# Designing a minibinder for a Leptospira PIN domain nuclease

The target was a PIN domain nuclease from Leptospira stimsonii: MSRIILDSSVWIEYLGNSNSSIAAKVDELIDAENVYTNDLILSELVPFLKIRKQSKIISSLEAIERFSLKIDWNQIIEYQVSNLKNGINKVGIPDLIIAQNVVQNKAILFTLDKHFKLMSKNIKLKIY

The starting minibinder was: MTLLEQMRNLSATVRSDDAGGVPPDSELGKRVQRIERLIVNRLRKEAKEEGMTEEFKRLFPNN

All structures and binding effects described here were predicted by computer, and none was measured in a lab.

## Along the binder's second helix

The first trial changed the binder's glutamate 36 to aspartate. Glu36, in the second helix, formed a salt bridge with the target's Lys56. In the model, the change appeared to have no real effect on binding, so the starting design stayed the running best. The shorter acid still reached Lys56 and added a hydrogen bond to the target's Ser60, suggesting that either length suited this spot.

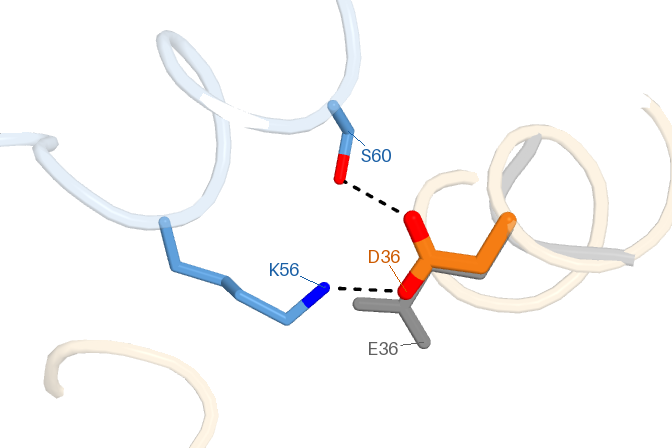
Glutamate 36 to aspartate beside the target's Lys56 and Ser60, with the old side chain in gray, the new one in orange and target residues in blue. Throughout, dashed lines are the polar contacts of just the one model drawn; the text follows the consensus of the predictions, so the two can differ.

Next came glutamate 27 to lysine, at a binder residue that rested against Ser18 in a target loop. If this change were made, predicted binding would probably be untouched, and it was not kept. Lys27 lay against the target's Asn17 and Asn19 instead, and the binder's Val14 gained a backbone hydrogen bond to the target's Lys56. These uncharged loop neighbors presumably had little preference for either charge.

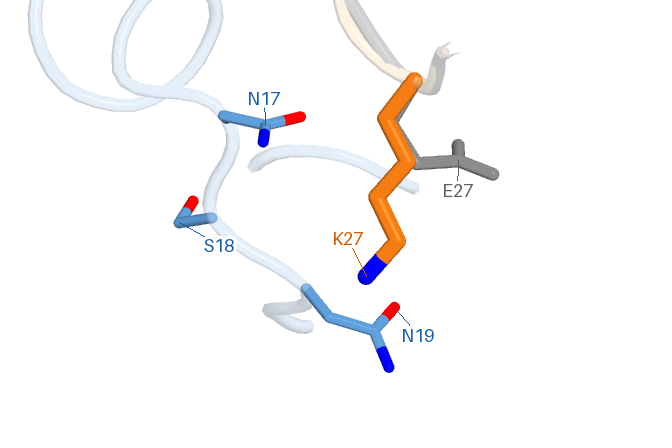
Glutamate 27 to lysine, with the target's Asn17, Ser18 and Asn19.

The third trial paired arginine 34 to tryptophan with isoleucine 35 to serine. Arg34 made salt bridges with the target's Asp27 and Asp31 and touched its Ile30, while Ile35 sat against the target's Trp11, Ser60 and Ile64. According to the prediction, this variant bound far worse than the running best, and it was dropped. It could not be placed reliably on the target. Losing a charge pairing and a hydrophobic anchor together may have been too much.

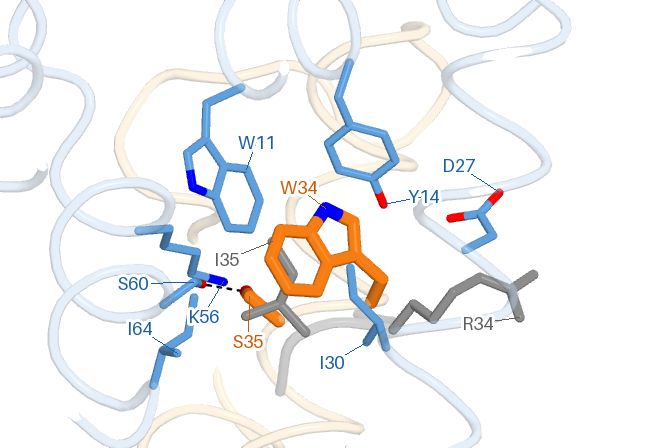
Arginine 34 to tryptophan and isoleucine 35 to serine, with target residues including Trp11, Asp27, Ile30 and Ile64.

## Around the target's Lys56 to Ile64

The fourth trial combined aspartate 17 to leucine, valine 22 to isoleucine and glutamate 36 to aspartate. Asp17, in the binder's first helix, had no lasting contact. Val22, in its loop, touched the target's Ile57, and Glu36 paired with the target's Lys56. Together the changes appeared to improve predicted binding, and this became the running best.

Leu17 now leaned on Lys56, Ile22 stayed on Ile57, and Asp36 bonded to both Lys56 and the target's Ser60. The binder's Thr13 also gained a hydrogen bond to Lys56. Since Asp36 alone had been neutral, the gain may have come from covering the carbon chains of Lys56 and Ile57, though neither hydrophobic change was tested separately.

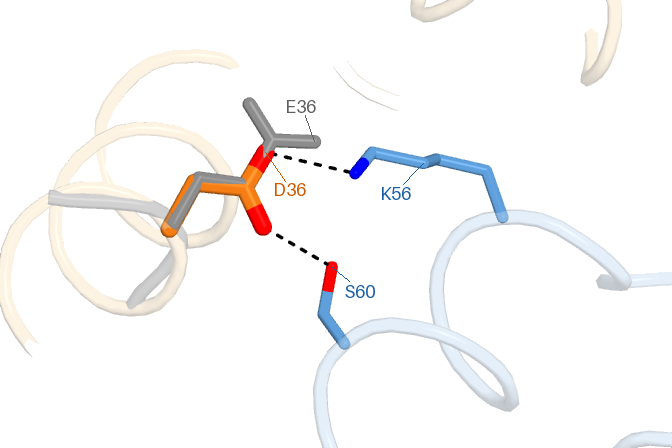
Glutamate 36 to aspartate, with the target's Lys56 and Ser60.

The fifth trial changed threonine 13 to valine, valine 32 to leucine and aspartate 36 to glutamine. All three original residues met the target's Lys56: Thr13 by a hydrogen bond, Val32 by packing and Asp36 by a salt bridge. If these changes were made, modelled binding would probably be compromised, so they were left behind. Leu32 reached the target's Ile57 as well, but Val13 touched only its Ser59 and Gln36 only bonded to its Ser60. Stripping Lys56 of polar partners was a plausible cause.

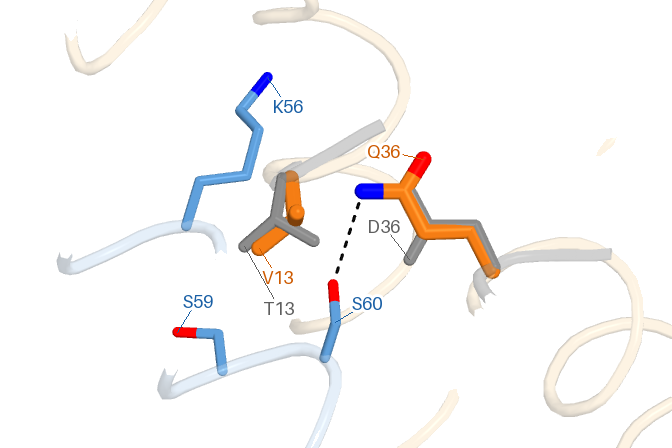
Threonine 13 to valine and aspartate 36 to glutamine, with the target's Lys56, Ser59 and Ser60.

The sixth trial made threonine 13 to asparagine and isoleucine 39 to valine. Thr13 touched the target's Lys56 and Ser59, and Ile39, in the second helix, touched its Ser60 and Ala63. According to the prediction, the variant bound better than the running best, and it took over. Asn13 retained those neighbors, with a backbone hydrogen bond to Lys56, and added a hydrogen bond to Ser60. Val39 settled against Ala63 and the target's Ile64. The amide's reach, the smaller valine's fit or both could have helped.

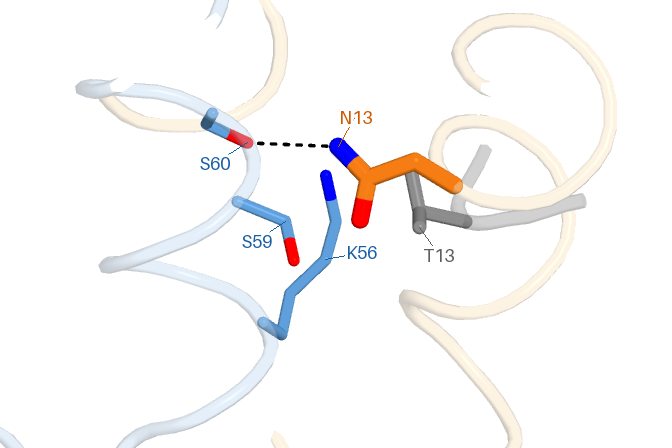
Threonine 13 to asparagine, with the target's Lys56, Ser59 and Ser60.

Then came leucine 17 to asparagine, leucine 28 to phenylalanine and valine 39 to isoleucine. On the target, Leu17 touched Lys56, Leu28 touched Leu15 and Ile57, and Val39 touched Ala63 and Ile64. The combination appeared to impair predicted binding severely and was discarded.

Asn17 found no stable partner, Phe28 kept the same neighbors, and Ile39 traded Ile64 for Ser60. The binder's Asn13 lost its backbone bond to Lys56, and its Ile22 left Ile57. The grip on this target helix seemed to loosen, but no single change could be blamed.

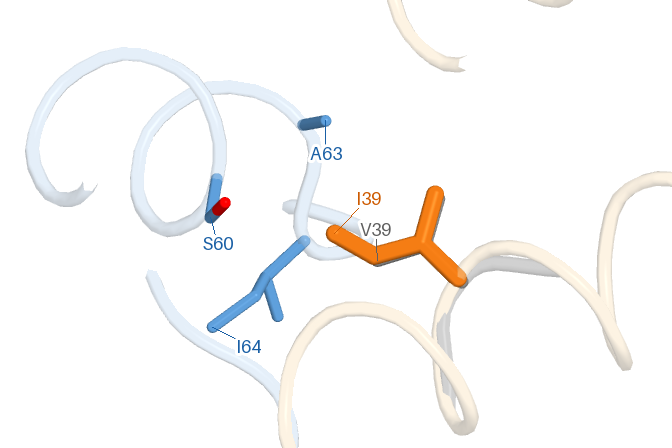
Valine 39 to isoleucine, with the target's Ser60, Ala63 and Ile64.

The eighth trial changed leucine 10 to histidine, at a first-helix position that only grazed the target's Ala63. If this change were made, predicted binding would probably be improved, and the variant became the running best. His10 was just as marginal a contact, although the binder's Asn13 gained a further hydrogen bond to the target's Lys56. Any benefit may have been indirect, as the histidine's own contacts did not explain it.

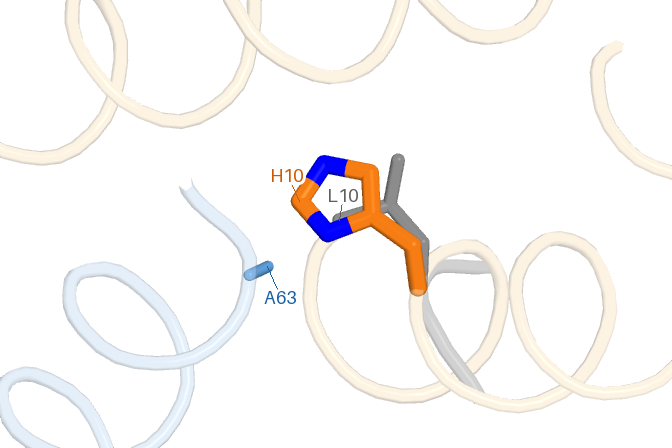
Leucine 10 to histidine, with the target's Ala63.

The ninth trial introduced serine 16 to tryptophan, leucine 28 to tyrosine and arginine 34 to phenylalanine. On the target, Ser16 brushed Lys56, Leu28 lay on Leu15 and Ile57, and Arg34 paired with Asp27 and Asp31. According to the prediction, the variant bound far worse than the running best and was rejected. Trp16 gained packing against the target's Ser55 and Lys56, but Tyr28 lost Leu15, and Phe34 could form no salt bridges. The added rings probably could not repay those losses.

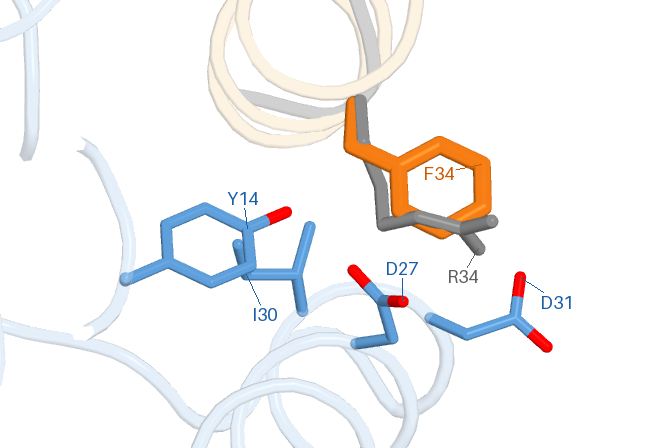
Arginine 34 to phenylalanine, with the target's Tyr14, Asp27, Ile30 and Asp31.

The tenth trial changed only valine 39 to tyrosine, where the valine nestled against the target's Ala63 and Ile64. In the model, this appeared to impair binding, so Val39 stayed. Tyr39 touched only Ala63. The binder's Asn13 lost its hydrogen bond to the target's Ser60, and its Arg42 exchanged a bond to the Ala63 backbone for a salt bridge with the target's Glu65. The ring was likely too large to fit without disturbing its neighbors.

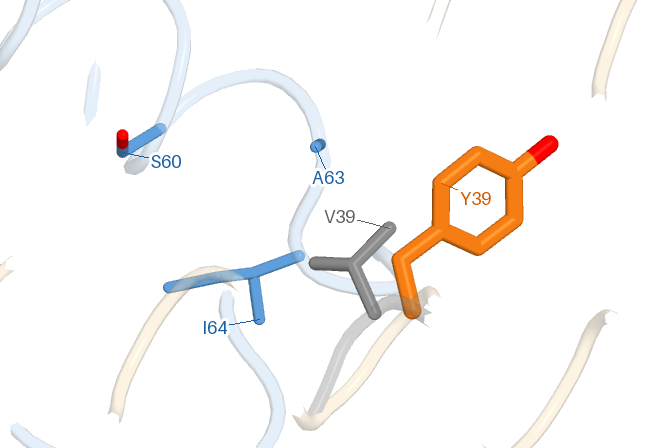
Valine 39 to tyrosine, with the target's Ser60, Ala63 and Ile64.

## The target's Ser18 loop and acidic patch

The eleventh trial changed glutamate 27 to serine, beside the target's Ser18. If this change were made, computed binding would probably be much the same, and the running best stood. Ser27 still touched Ser18, suggesting that neither the glutamate's length nor its charge was needed.

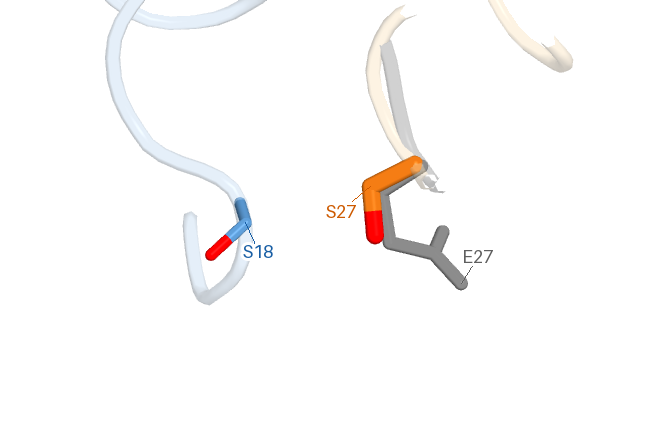
Glutamate 27 to serine, with the target's Ser18.

Next was arginine 34 to glutamate, at the residue that bridged the target's Asp27 and Asp31. According to the prediction, this variant bound worse than the running best, so the arginine remained. Glu34 still touched the target's Ile30 but placed a negative charge near both aspartates. Attraction had presumably turned into repulsion.

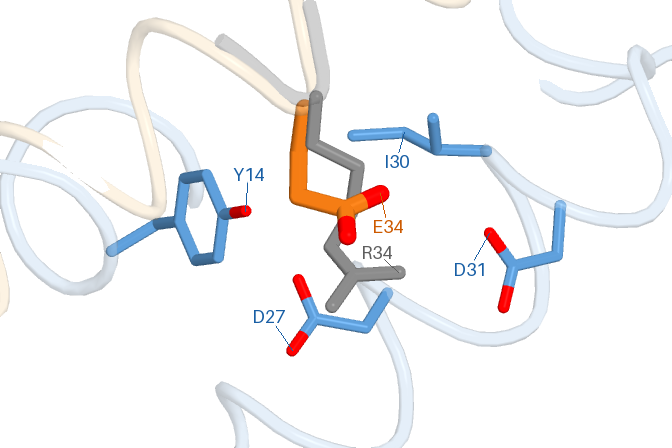
Arginine 34 to glutamate, with the target's Tyr14, Asp27, Ile30 and Asp31.

The thirteenth trial joined asparagine 13 to tryptophan with glutamate 27 to threonine. Asn13 hydrogen-bonded to the target's Lys56 and Ser60, and Glu27 touched its Ser18. The pair appeared to impair predicted binding sharply and was not adopted.

Trp13 lay against Lys56 and the target's Ser59 without any hydrogen bonds, and Thr27 shifted to the target's Asn17. The binder's Leu17 left Lys56, and its Arg31 lost part of its hold on the Ser18 loop. Given the tolerance already seen at position 27, tryptophan was the likelier culprit, though it was not tested alone.

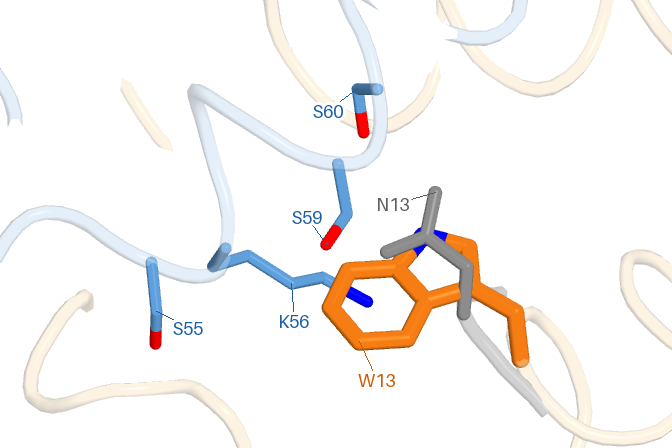
Asparagine 13 to tryptophan, with the target's Ser55, Lys56, Ser59 and Ser60.

The fourteenth trial tried glutamate 27 to lysine on the current running best, where Glu27 still touched the target's Ser18. If this change were made, predicted binding would probably be untouched, and Glu27 was retained. Lys27 hydrogen-bonded to the Ser18 backbone and the target's Asn19. Such bonds may earn little when water can supply equally good ones.

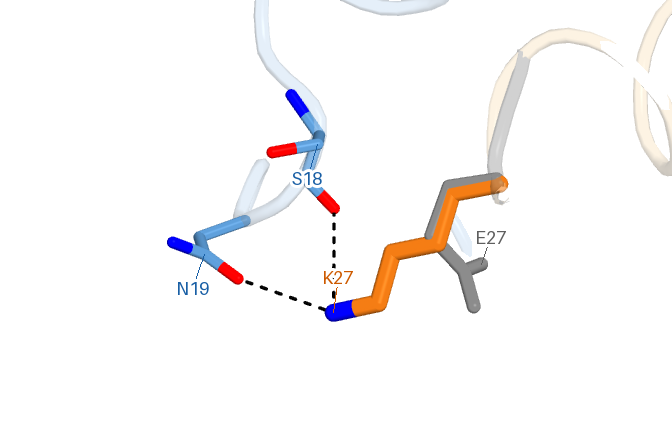
Glutamate 27 to lysine, with the target's Ser18 and Asn19.

## The second helix facing the target's Tyr14 and Ile30

The fifteenth trial made arginine 31 to tryptophan and leucine 38 to valine. Arg31 hydrogen-bonded to the target backbone at Tyr14, Asn17 and Ser18, while Leu38 lay against the target's Ile30, Glu33, Val35 and Ile64. According to the prediction, the variant bound far worse than the running best and was dropped. No dependable binding arrangement emerged, perhaps because a polar anchor was removed just as a hydrophobic one was shortened.

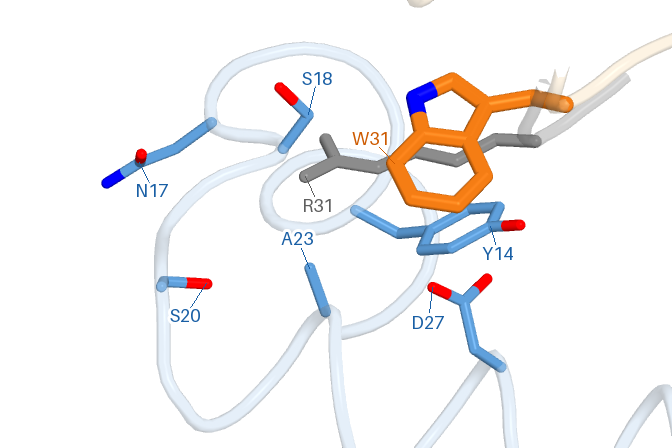
Arginine 31 to tryptophan, with target residues including Tyr14, Asn17 and Ser18.

The sixteenth trial combined glutamate 27 to leucine, valine 32 to leucine and arginine 34 to histidine. On the target, Glu27 touched Ser18, Val32 touched Lys56, and Arg34 paired with Asp27 and Asp31. These changes appeared to impair modelled binding and were set aside. Leu27 only skimmed the loop, Leu32 moved to the target's Ile57, and His34 offered the aspartates hydrogen bonds in place of salt bridges. A mostly uncharged histidine may have been a weaker partner, but the other changes could also have contributed.

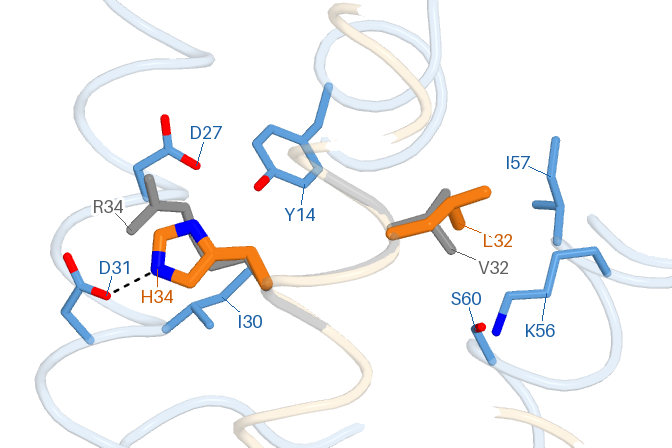
Arginine 34 to histidine and valine 32 to leucine, with target residues including Asp27, Asp31, Lys56 and Ile57.

The seventeenth trial tested arginine 31 to tryptophan alone, replacing the residue bonded to the target backbone at Tyr14, Asn17 and Ser18. If this change were made, predicted binding would probably be badly compromised, so Arg31 stayed.

Trp31 hydrogen-bonded to Tyr14 and tucked in among the target's Trp11, Leu15, Ile57, Ser60 and Leu61. However, the bonds to the loop disappeared, and the binder's Asn13 lost contacts with the target's Lys56, Ser59 and Ser60. Extensive packing apparently could not replace arginine's ability to donate hydrogen bonds to the backbone.

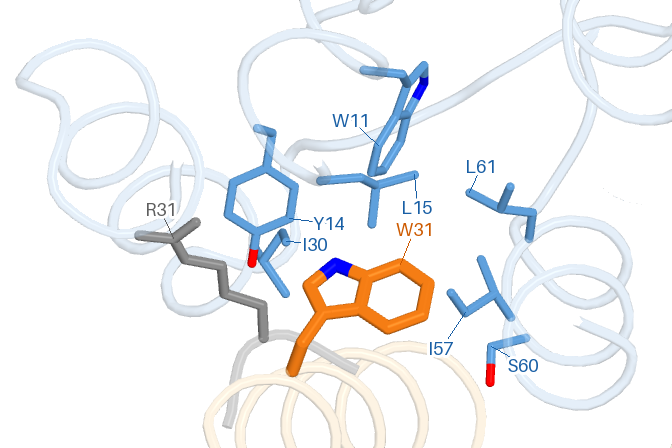
Arginine 31 to tryptophan, with target residues including Trp11, Tyr14, Leu15, Ile57 and Leu61.

The eighteenth trial paired arginine 31 to proline with arginine 34 to lysine. Arg31 held the target backbone around Ser18, and Arg34 bridged the target's Asp27 and Asp31. According to the prediction, the variant bound far worse than the running best and was rejected. Pro31 merely touched the target's Tyr14, and Lys34 kept a salt bridge only with Asp31. Proline cannot donate hydrogen bonds and may also have distorted the helix, though the lysine's share was unresolved.

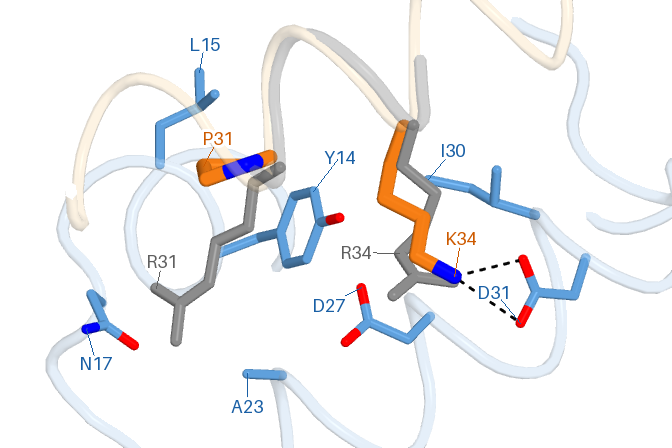
Arginine 31 to proline and arginine 34 to lysine, with target residues including Tyr14, Asn17, Asp27 and Asp31.

The nineteenth trial changed arginine 31 to histidine and leucine 38 to glutamate. Arg31 bonded to the target's Tyr14, Asn17 and Ser18, and Leu38 sat among its Ile30, Glu33, Val35 and Ile64. The pair appeared to impair predicted binding greatly and was discarded. The model could not settle on a trustworthy complex. Histidine may have been too short to reach the loop, while glutamate would have put a charge among hydrophobic residues and beside another acid.

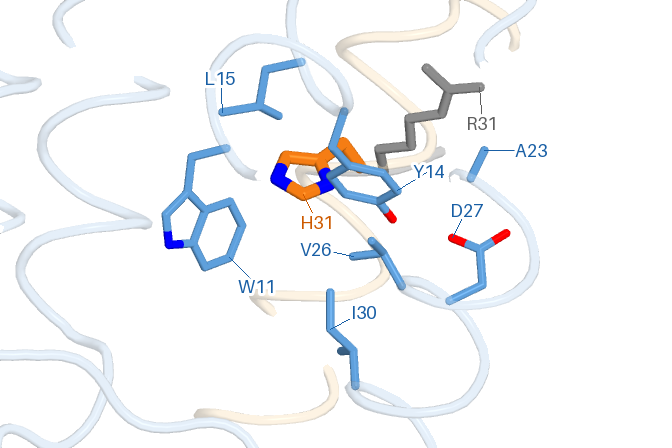
Arginine 31 to histidine, with the variant laid onto the earlier design's pose near target residues including Trp11, Tyr14, Leu15 and Asp27.

## The whole interface

The best design came from the eighth trial and was predicted to bind far better than the start, with a confidently modelled interface. It carried His10, Asn13, Leu17, Ile22, Asp36 and Val39.

Its sequence was: MTLLEQMRNHSANVRSLDAGGIPPDSELGKRVQRIDRLVVNRLRKEAKEEGMTEEFKRLFPNN

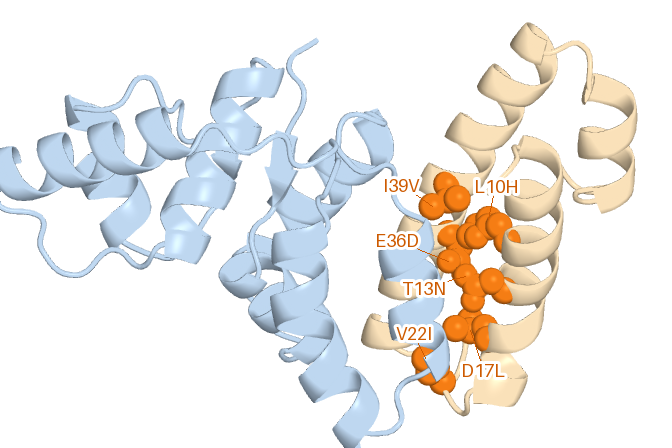
The whole final complex, with the target in pale blue, the binder in pale orange and side chains that differ from the start as orange spheres.

The predictions favored two arginines on the binder: Arg31 to hydrogen-bond to the target backbone at Tyr14, Asn17 and Ser18, and Arg34 to pair with the target's Asp27 and Asp31. Around the target's Lys56 and Ser60, they favored an acid at binder position 36 and a small hydrogen-bonding residue at 13, with Leu17 and Ile22 covering Lys56 and Ile57.

The best model also used aliphatic side chains at binder positions 28, 35, 38 and 39 against the target's Trp11, Leu15, Ile30, Ala63 and Ile64, although only 39 was tested alone. Farther along, the binder's Asn41 and Lys45 met the target's Glu33, and Arg42 bonded to the Ala63 backbone. Binder position 27 accepted glutamate, lysine or serine, and histidine was preferred to leucine at 10 for unclear reasons.

The predictions argued against an acid at binder position 34, a bulky ring at 31 or 39, and combinations that gave up salt bridges or hydrogen bonds for extra packing.